# Antibody Fv design against translation initiation factor IF-1

The target was translation initiation factor IF-1 from Myxococcota.

Target sequence: MSTRKRRPGGRRKKKKKKRKDFDGPQEQRDDHIKLEGVVTNVFAGGQFEVETDAGTKVRAQLCGRMRKFRIRVILGDRVTVALSPYDLTHGMIVYRAK

Starting Fv, numbered sequentially along each chain: VH: QVQLQESGPGLVKPSETLSLTCTVSGGSSSTIVYPSGWIRQPPGKGLEWIGSIDKRRRTKYNPSLKSRVTISVDTSKNQFSLKMNSMTAADTAVYYCARTEIEIIYKGGKEPLIIKMYWGQGTLVTVSS VL: QSALTQPPSVSGAPGQRVAISCTGSSAIVGNGTNLHWYQQLPRTAPKLLIYGNNLRSSGVPDRFSGSQSGTSASLVITGLQPEDEADYFCQSYDRSLEAMVFGTGTKVTVL

Folding the sequences together gives this model.
């Protein structure tokens, strides 16, 4: 069930250019699964391990918006990850609590 | 309470196209995400995933079958379908439709993720001259 | 497609413990992967037993447990009962192929 969370050819519909077109999309997808969890490991290359409240482990990276705004995530932070229904082991961190 | 039922021919001639339909019935859940798909099992052998489709109609296919498989959905009939071209005797199998429902329960620090899986009863498809 | 390998069969007497291994490449059974386990009773469709390596599906008795370590996952049945005689399959997702992969299957025989 793992799907790389890279815009795998995902064409964003043209949005107004008010927002910068960094490498991340602007809206959350309503077909992704959002789980809360705790960061249990930090890897090179901006990768994280998150242990979700369901007891599963997810490999994740920060979404484009969080990278654009330089949101720092460290070991022990409580985060929300967004997962594709095809890949529940990899996803994007889309929110950091506090 | 969700029920799945396969329908379609049980006999297909070599080189012809298999067409199966899965009808989904029963109560709905407020499930956030549910891929639906097809899995087959040759008699006496293991399970082989064929492909899946989600409610946004995005498909994924087993790479070994991708060139001859199409999965589609008809939401107005609560159905999804399999077409597999160029059938051979090696494609003789029980074909199952299946649906994975993923439900997130927030609150209480309990296990917030529940996976339910529903399978049809299976339909034997024989490829024979 | 990457293979998930299981022993063809295991057996045990009633009340005993059996374990079924599921091995594959680190991309399929390694860190950051989730394995599922299915039970298929004779002449029936499979049913989900374990998801996410170690979480039991609804209604599954606690004598069934799953674990993952290194490039191996394991399904353990304790207190083996005659109704546990079935085929068991592990399943993972191969990210490079974007494909679900089932293990080769293990027949459990209760002696």
């Amino acid at each position: 069930m793992s799907t790389r969370k890279r815009r795998p050819g995902g064409r964003r519909k043209k949005k107004k250019k008010k927002r910068k077109d960094f490498d991340g999309p602007q809206e959350q997808r309503d077909d992704h699964i959002k789980l809360e969890g705790v960061v249990t490991n930090v890897f090179a290359g901006g990768q994280f391990e998150v242990e979700t409240d369901a007891g599963t482990k997810v490999r994740a990276q920060l979404c484009g918006r969080m990278r654009k705004f330089r949101i720092r995530v460290i070991l022990g932070d409580r985060v929300t990850v967004a997962l594709s229904p095809y890949d529940l082991t990899h996803g994007m961190i889309v929110y950091r609590a506090k | 309470q969700v029920q799945l039922q396969e329908s379609g021919p049980g006999l297909v001639k070599p080189s012809e196209t298999l067409s199966l339909t899965c009808t989904v019935s029963g109560g709905s859940s407020s499930t956030i995400v549910y891929p639906s798909g097809w899995i087959r099992q040759p008699p006496g052998k293991g399970l082989e995933w064929i492909g899946s489709i989600d409610k946004r109609r995005r498909t994924k296919y087993n790479p070994s079958l991708k060139s001859r498989v199409t999965i589609s959905v008809d939401t107005s009939k609560n159905q999804f379908s399999l077409k597999m071209n160029s059938m051979t005797a090696a494609d003789t199998a029980v074909y199952y439709c299946a649906r994975t429902e993923i439900e997130i329960i927030y609150k209480g620090g309990k296990e917030p993720l529940i996976i339910k899986m529903y399978w049809g009863q299976g339909t034997l498809v024989t490829v024979s001259s | 497609q990457s293979a998930l390998t299981q022993p063809p069969s295991v057996s045990g007497a009633p009340g005993q413990r059996v374990a079924i291994s599921c091995t594959g490449s680190s991309a399929i059974v390694g860190n950051g992967t989730n394995l599922h386990w299915y039970q298929q009773l004779p002449r029936t469709a499979p049913k989900l037993l374990i998801y996410g390596n170690n979480l039991r599906s609804s209604g599954v008795p606690d004598r069934f447990s799953g674990s993952q370590s290194g490039t191996s996952a394991s399904l353990v049945i304790t207190g083996l009962q005659p109704e546990d005689e079935a085929d068991y399959f592990c399943q993972s997702y191969d990210r490079s192929l974007e494909a679900m992969v089932f293990g080769t299957g293990t027949k459990v025989t209760v002696l």

All structures and outcomes here came from a structure prediction model, and no binding was measured.

## The CDR-L3 loop

In step 1, L:M100H was computed to be unfavorable relative to the starting design (H: and L: mark the binder's heavy and light chains; target residues have no prefix). Neither design settled into a reliable pose, so no contact could explain the result.

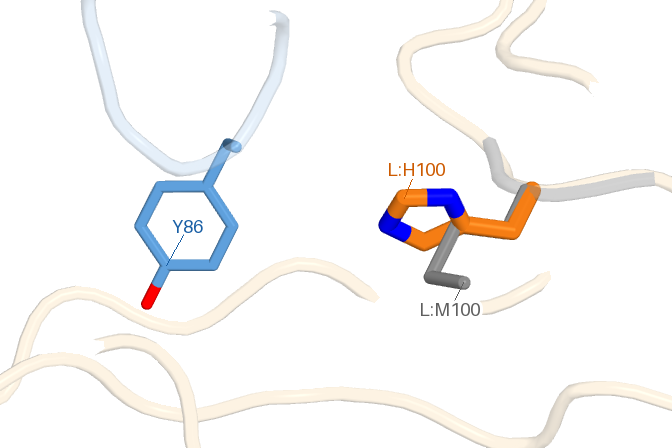
L:M100H near Y86, with the old binder laid onto the new pose; old side chains are gray, new ones orange and target residues blue. The close-ups each come from a single predicted structure, whose polar contacts are dashed; the text goes by what most predictions agree on, which may be fewer bonds.

Step 2, L:Y93W, was computed to be favorable and became the current lead. Where the tyrosine design had no dependable placement, the tryptophan lay against Y86 and D87. Its larger ring probably gave this target loop a broader surface to rest on.

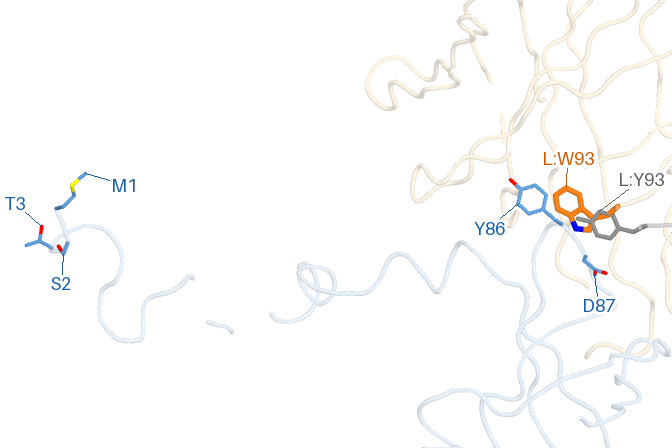
L:Y93W with Y86, D87 and the target's N-terminal residues.

H:L113Y/L:W93S/L:R95N, in step 3, was computed to be strongly unfavorable. In the current lead, H:L113 had touched L35, L:W93 had covered Y86 and D87, and L:R95 had formed a salt bridge with D87 while resting against H90. The variant had no reliable pose, and the loss could not be assigned to one change.

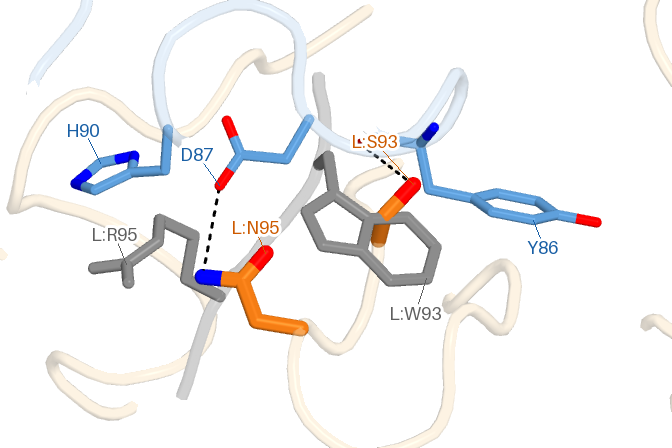
L:R95N and L:W93S with Y86, D87 and H90.

Step 4 tested L:R95L alone, and it was computed to be strongly unfavorable. Leucine could not replace the arginine's salt bridge to D87, and the pose again became uncertain. This suggested that the charge pair helped anchor the Fv.

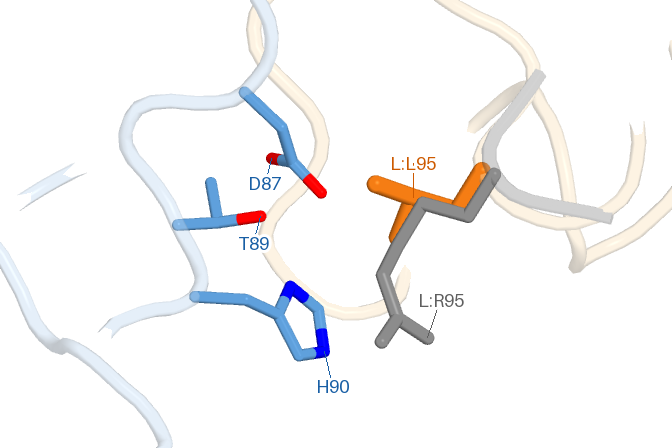
L:R95L with D87, T89 and H90, the variant laid onto the earlier pose.

## CDR-H3, CDR-L1 and CDR-H2

In step 5, the CDR-H3 change H:E111Q was computed to be strongly favorable and was carried forward. The glutamate had only grazed A54, whereas glutamine packed against L35 and D53 and hydrogen-bonded to the E36 backbone. L:T33 also gained contact with T56, L88 and T89. A neutral amide likely suited this site because it could donate a hydrogen bond without being repelled by the acidic E36 and D53.

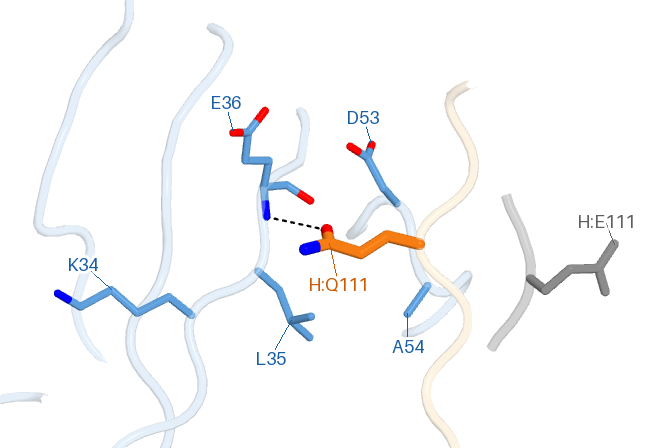
H:E111Q with L35, E36, D53 and A54, the old binder laid onto the new pose.

Step 6 combined L:T33S/L:N34A/L:M100H and was computed to be strongly unfavorable. In CDR-L1, L:N34 had hydrogen-bonded to D87 and the L88 backbone, but alanine only brushed T89. L:S33 gave up the threonine's packing, and the pose shifted, separating H:Q111 from L35 and E36. New contacts from L:H100 to Y86 and from the L:G32 backbone to T89 did not compensate. Losing the asparagine's hydrogen bonds was a plausible cause, though it was not isolated.

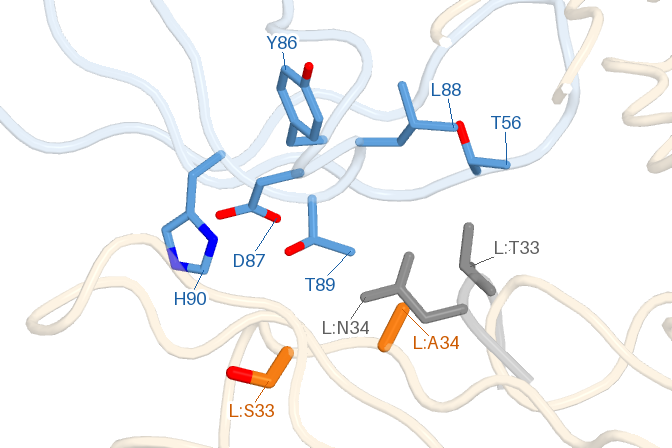
L:N34A and L:T33S with T56 and the Y86–H90 stretch.

In CDR-H2, H:S52V was computed to be strongly unfavorable in step 7. Both side chains touched Y86, but with valine H:R56 lost D31, and L:T33 lost T56 and L88. The branched side chain may have been too bulky beside Y86, displacing the Fv enough to loosen distant contacts.

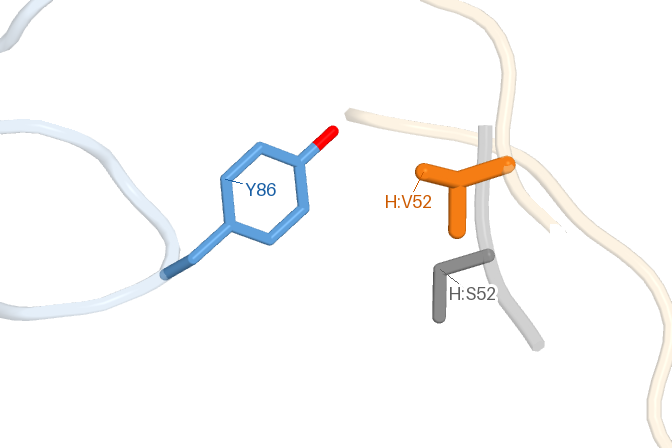
H:S52V beside Y86.

Step 8, H:R58K, was computed to be neutral, leaving the current lead in place. The CDR-H2 arginine had formed a salt bridge with D31 but also sat near the like-charged R29. Lysine made no lasting contact, so an attraction and a repulsion may have been removed together. L:N34 also lost its contact with T89.

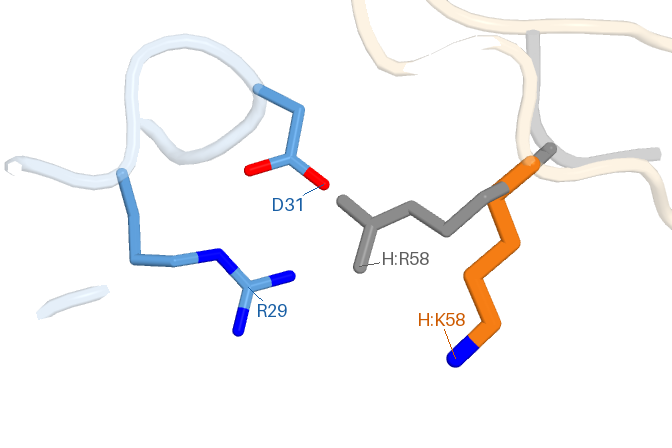
H:R58K with R29 and D31.

## Positions around the Y86–T89 loop and L35

Step 9 applied L:M100H alone to the current lead, and it was computed to be unfavorable. The methionine had made no persistent contact, and histidine only skimmed Y86. CDR-H2 gained contacts with R29, D30 and D31, while L:T33 lost T56, L88 and T89. The Fv appeared to have traded light-chain packing for less useful heavy-chain contacts.

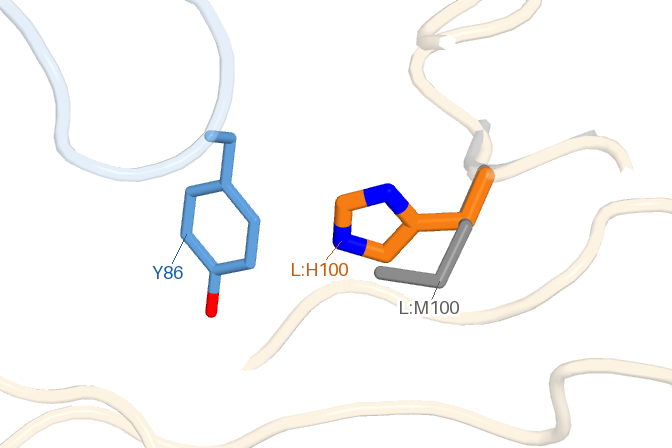
L:M100H beside Y86.

For step 10, H:Y34H/H:K60R/L:T33S was computed to be unfavorable. Neither residue at H:34 in CDR-H1 engaged the target, and arginine at H:60 met Y86 as lysine had. L:S33 kept only a faint contact with T89. The pose moved, and H:S52 gained a hydrogen bond to Y86 while H:R56 lost D31. No single change could be held responsible.

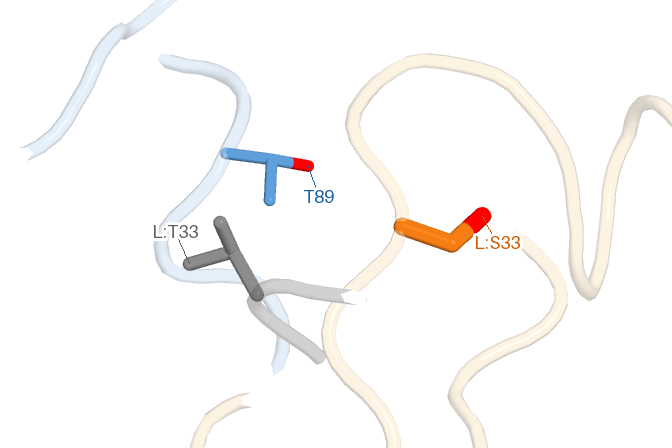
L:T33S near T89, with the old binder laid onto the new pose.

H:D54N/H:I104V/L:N54K was computed to be favorable in step 11 and became the current lead. In CDR-H2, H:D54 had sat close to the like-charged D31, and asparagine replaced that repulsion with a hydrogen bond. In CDR-H3, the shorter H:V104 kept L35 but lost I33, while position L:54 in CDR-L2 stayed off the target. Elsewhere, H:L113 gained packing against L35 and A54, L:R95 hydrogen-bonded to H90, and L:N34 lost T89. Charge relief at D31 was the likeliest explanation, although it was not tested separately.

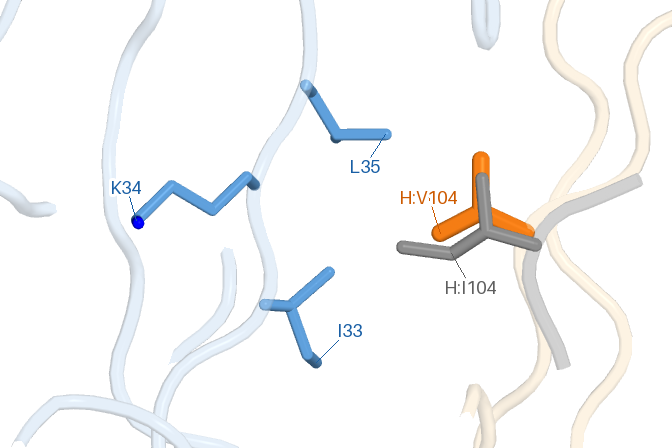
H:I104V with I33, K34 and L35.

Step 12, H:P35V/H:M117V/L:T33S, was computed to be favorable, and all three changes were retained. In CDR-H1, valine at H:35 lay against P85 and Y86 just as proline had, and H:117 in CDR-H3 remained out of contact. L:S33 held L88 but not T56 or T89. L:N31 gained a hydrogen bond to the K57 backbone and H:K55 reached D31, while H:L113 left A54. The contacts did not reveal which change helped, but serine at L:33, present in two unfavorable variants, was evidently tolerable here.

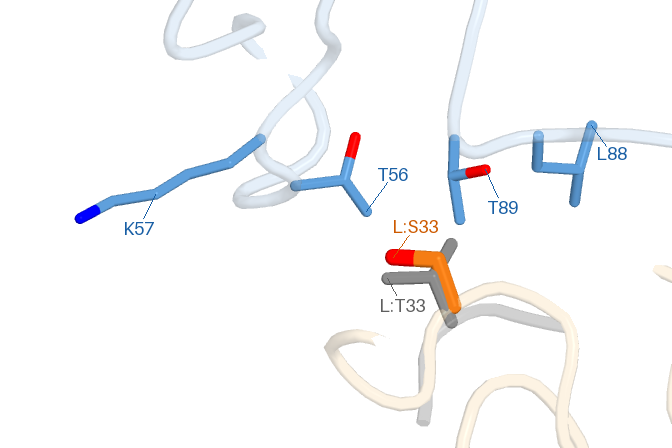
L:T33S with T56, K57, L88 and T89.

## Positions near D53 and A54

In step 13, H:K110R/L:V29I/L:M100H was computed to be neutral and was not adopted. Arginine at H:110 in CDR-H3 only grazed D53, as lysine had, and L:29 in CDR-L1 stayed clear of the target. L:H100 packed against Y86 with no net benefit, although the accompanying changes could have masked its effect.

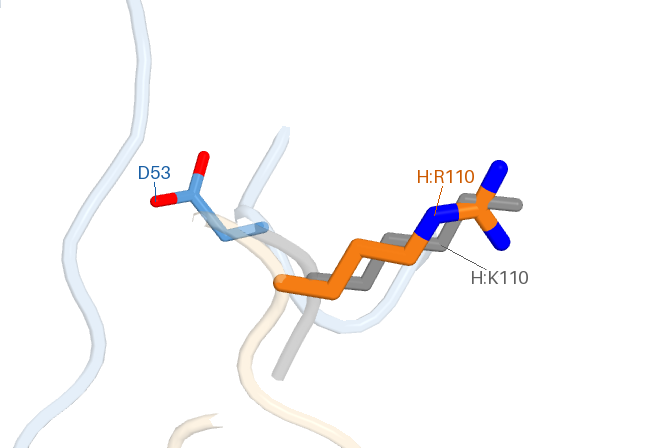
H:K110R near D53.

The CDR-L2 change L:L55F, in step 14, was computed to make essentially no difference. Leucine had made no stable contact, and phenylalanine just reached A54, probably too lightly to matter. Elsewhere, H:K55 gained a hydrogen bond to the D30 backbone, while H:R56 approached the like-charged R29. The current lead was kept.

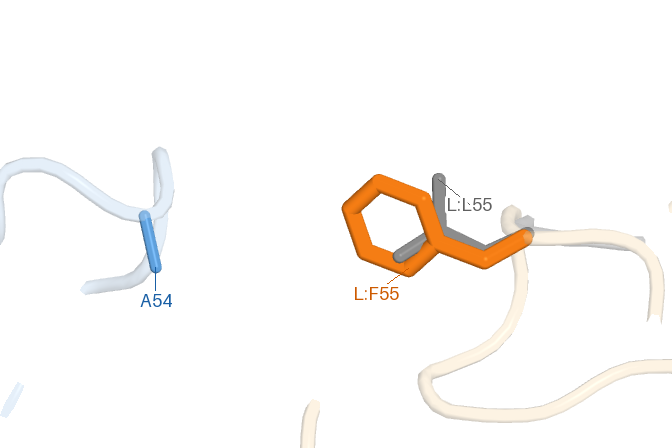
L:L55F near A54.

Step 15, H:R58L/H:V104Y/L:S33I, was also computed to be neutral and was set aside. H:R58 had no regular contact by then, whereas leucine's backbone hydrogen-bonded to Y86. H:Y104 extended from L35 to D53 and A54, hydrogen-bonding to the D53 backbone, and L:I33 added T56 and T89 to L88. H:I102 and H:K110 also gained packing. However, H:Q111 lost L35 and E36, including its hydrogen bond to the E36 backbone. The tyrosine may have competed for the glutamine's site, offsetting the gains.

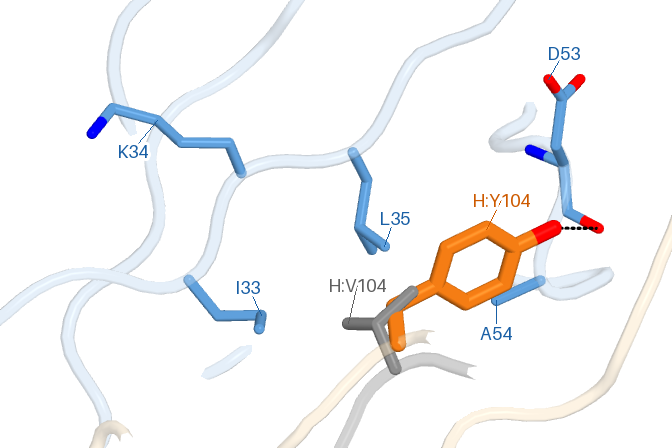
H:V104Y with I33, L35, D53 and A54.

The charge reversal H:K107E was computed to be neutral in step 16 and was not kept. Neither side chain at this CDR-H3 position held a contact with the target, which probably explained why its charge mattered little.

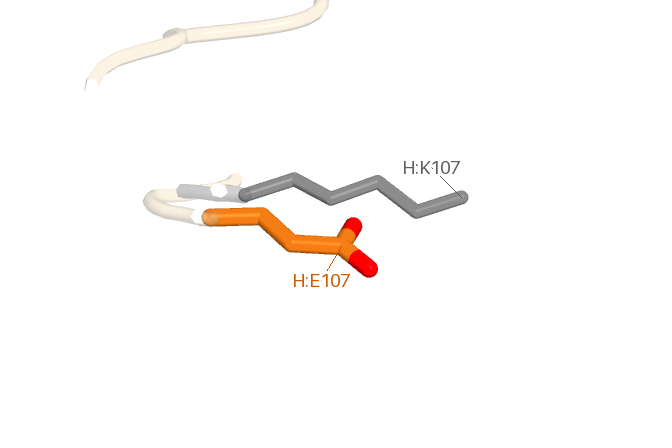
H:K107E, with no target residue close enough to be drawn.

In step 17, H:V104I/H:Q111E/L:N34L was computed to be unfavorable. H:I104 regained I33, but glutamate at H:111 kept none of the glutamine's contacts with L35, E36 and D53. L:L34 packed against L88 and T89 but could not make the asparagine's hydrogen bonds, and L:N31 lost its bond to K57. H:I102 gained L88 and L:R95 hydrogen-bonded to T89. The result agreed with step 5 on H:111, although the other changes may have contributed.

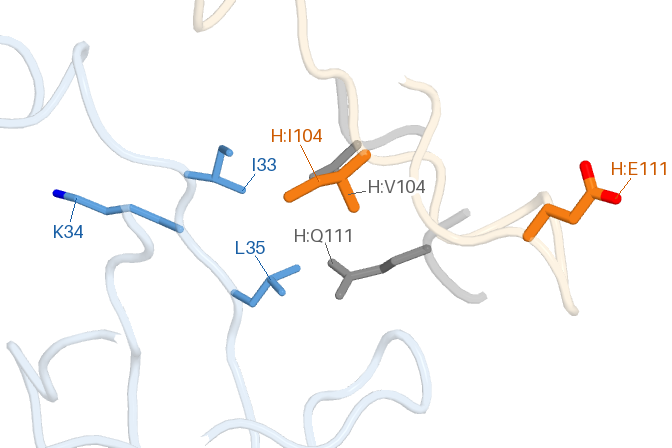
H:Q111E and H:V104I with I33, K34 and L35, the old binder laid onto the new pose.

## The overall interface

The best design was the lead from step 12, carrying H:P35V/H:D54N/H:I104V/H:E111Q/H:M117V and L:T33S/L:N54K/L:Y93W. It was computed to be far more favorable than the start and had a confidently predicted interface.

Final Fv: VH: QVQLQESGPGLVKPSETLSLTCTVSGGSSSTIVYVSGWIRQPPGKGLEWIGSINKRRRTKYNPSLKSRVTISVDTSKNQFSLKMNSMTAADTAVYYCARTEIEVIYKGGKQPLIIKVYWGQGTLVTVSS VL: QSALTQPPSVSGAPGQRVAISCTGSSAIVGNGSNLHWYQQLPRTAPKLLIYGNKLRSSGVPDRFSGSQSGTSASLVITGLQPEDEADYFCQSWDRSLEAMVFGTGTKVTVL

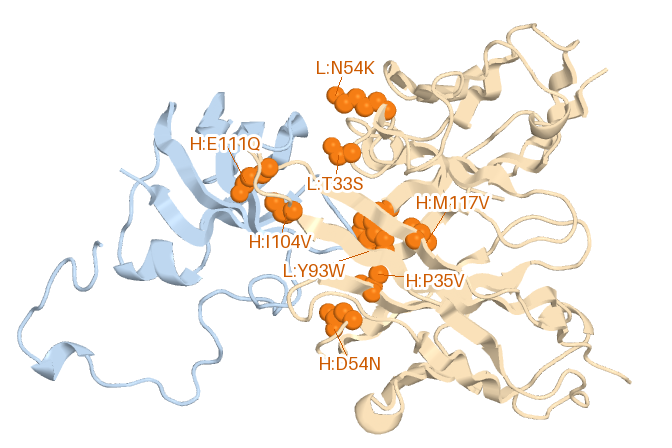
The final complex, with the target pale blue, the binder pale orange and side chains that differ from the start as orange spheres.

At the P85–H90 stretch, the predictions favored a large aromatic at L:93 against Y86 and D87, an arginine at L:95 paired with D87, and a small serine at H:52 beside Y86. They also supported, from combined changes only, an asparagine at L:34 hydrogen-bonding to D87 and the L88 backbone.

Near the target's other acidic residues, the predictions favored neutral amides: most clearly glutamine at H:111 beside E36 and D53, and more tentatively asparagine at H:54 beside D31. The modelled interface was completed by H:K55 and H:R56 against D30 and D31, and by the aliphatic H:V33, H:V35, H:I102 and H:V104 across I33, L35 and P85.

The predictions argued against acidic side chains facing these acidic patches, removing the arginine at L:95, valine at H:52 and histidine alone at L:100. Added packing brought no computed benefit in variants that gave up the hydrogen bonds of H:Q111 or L:N34.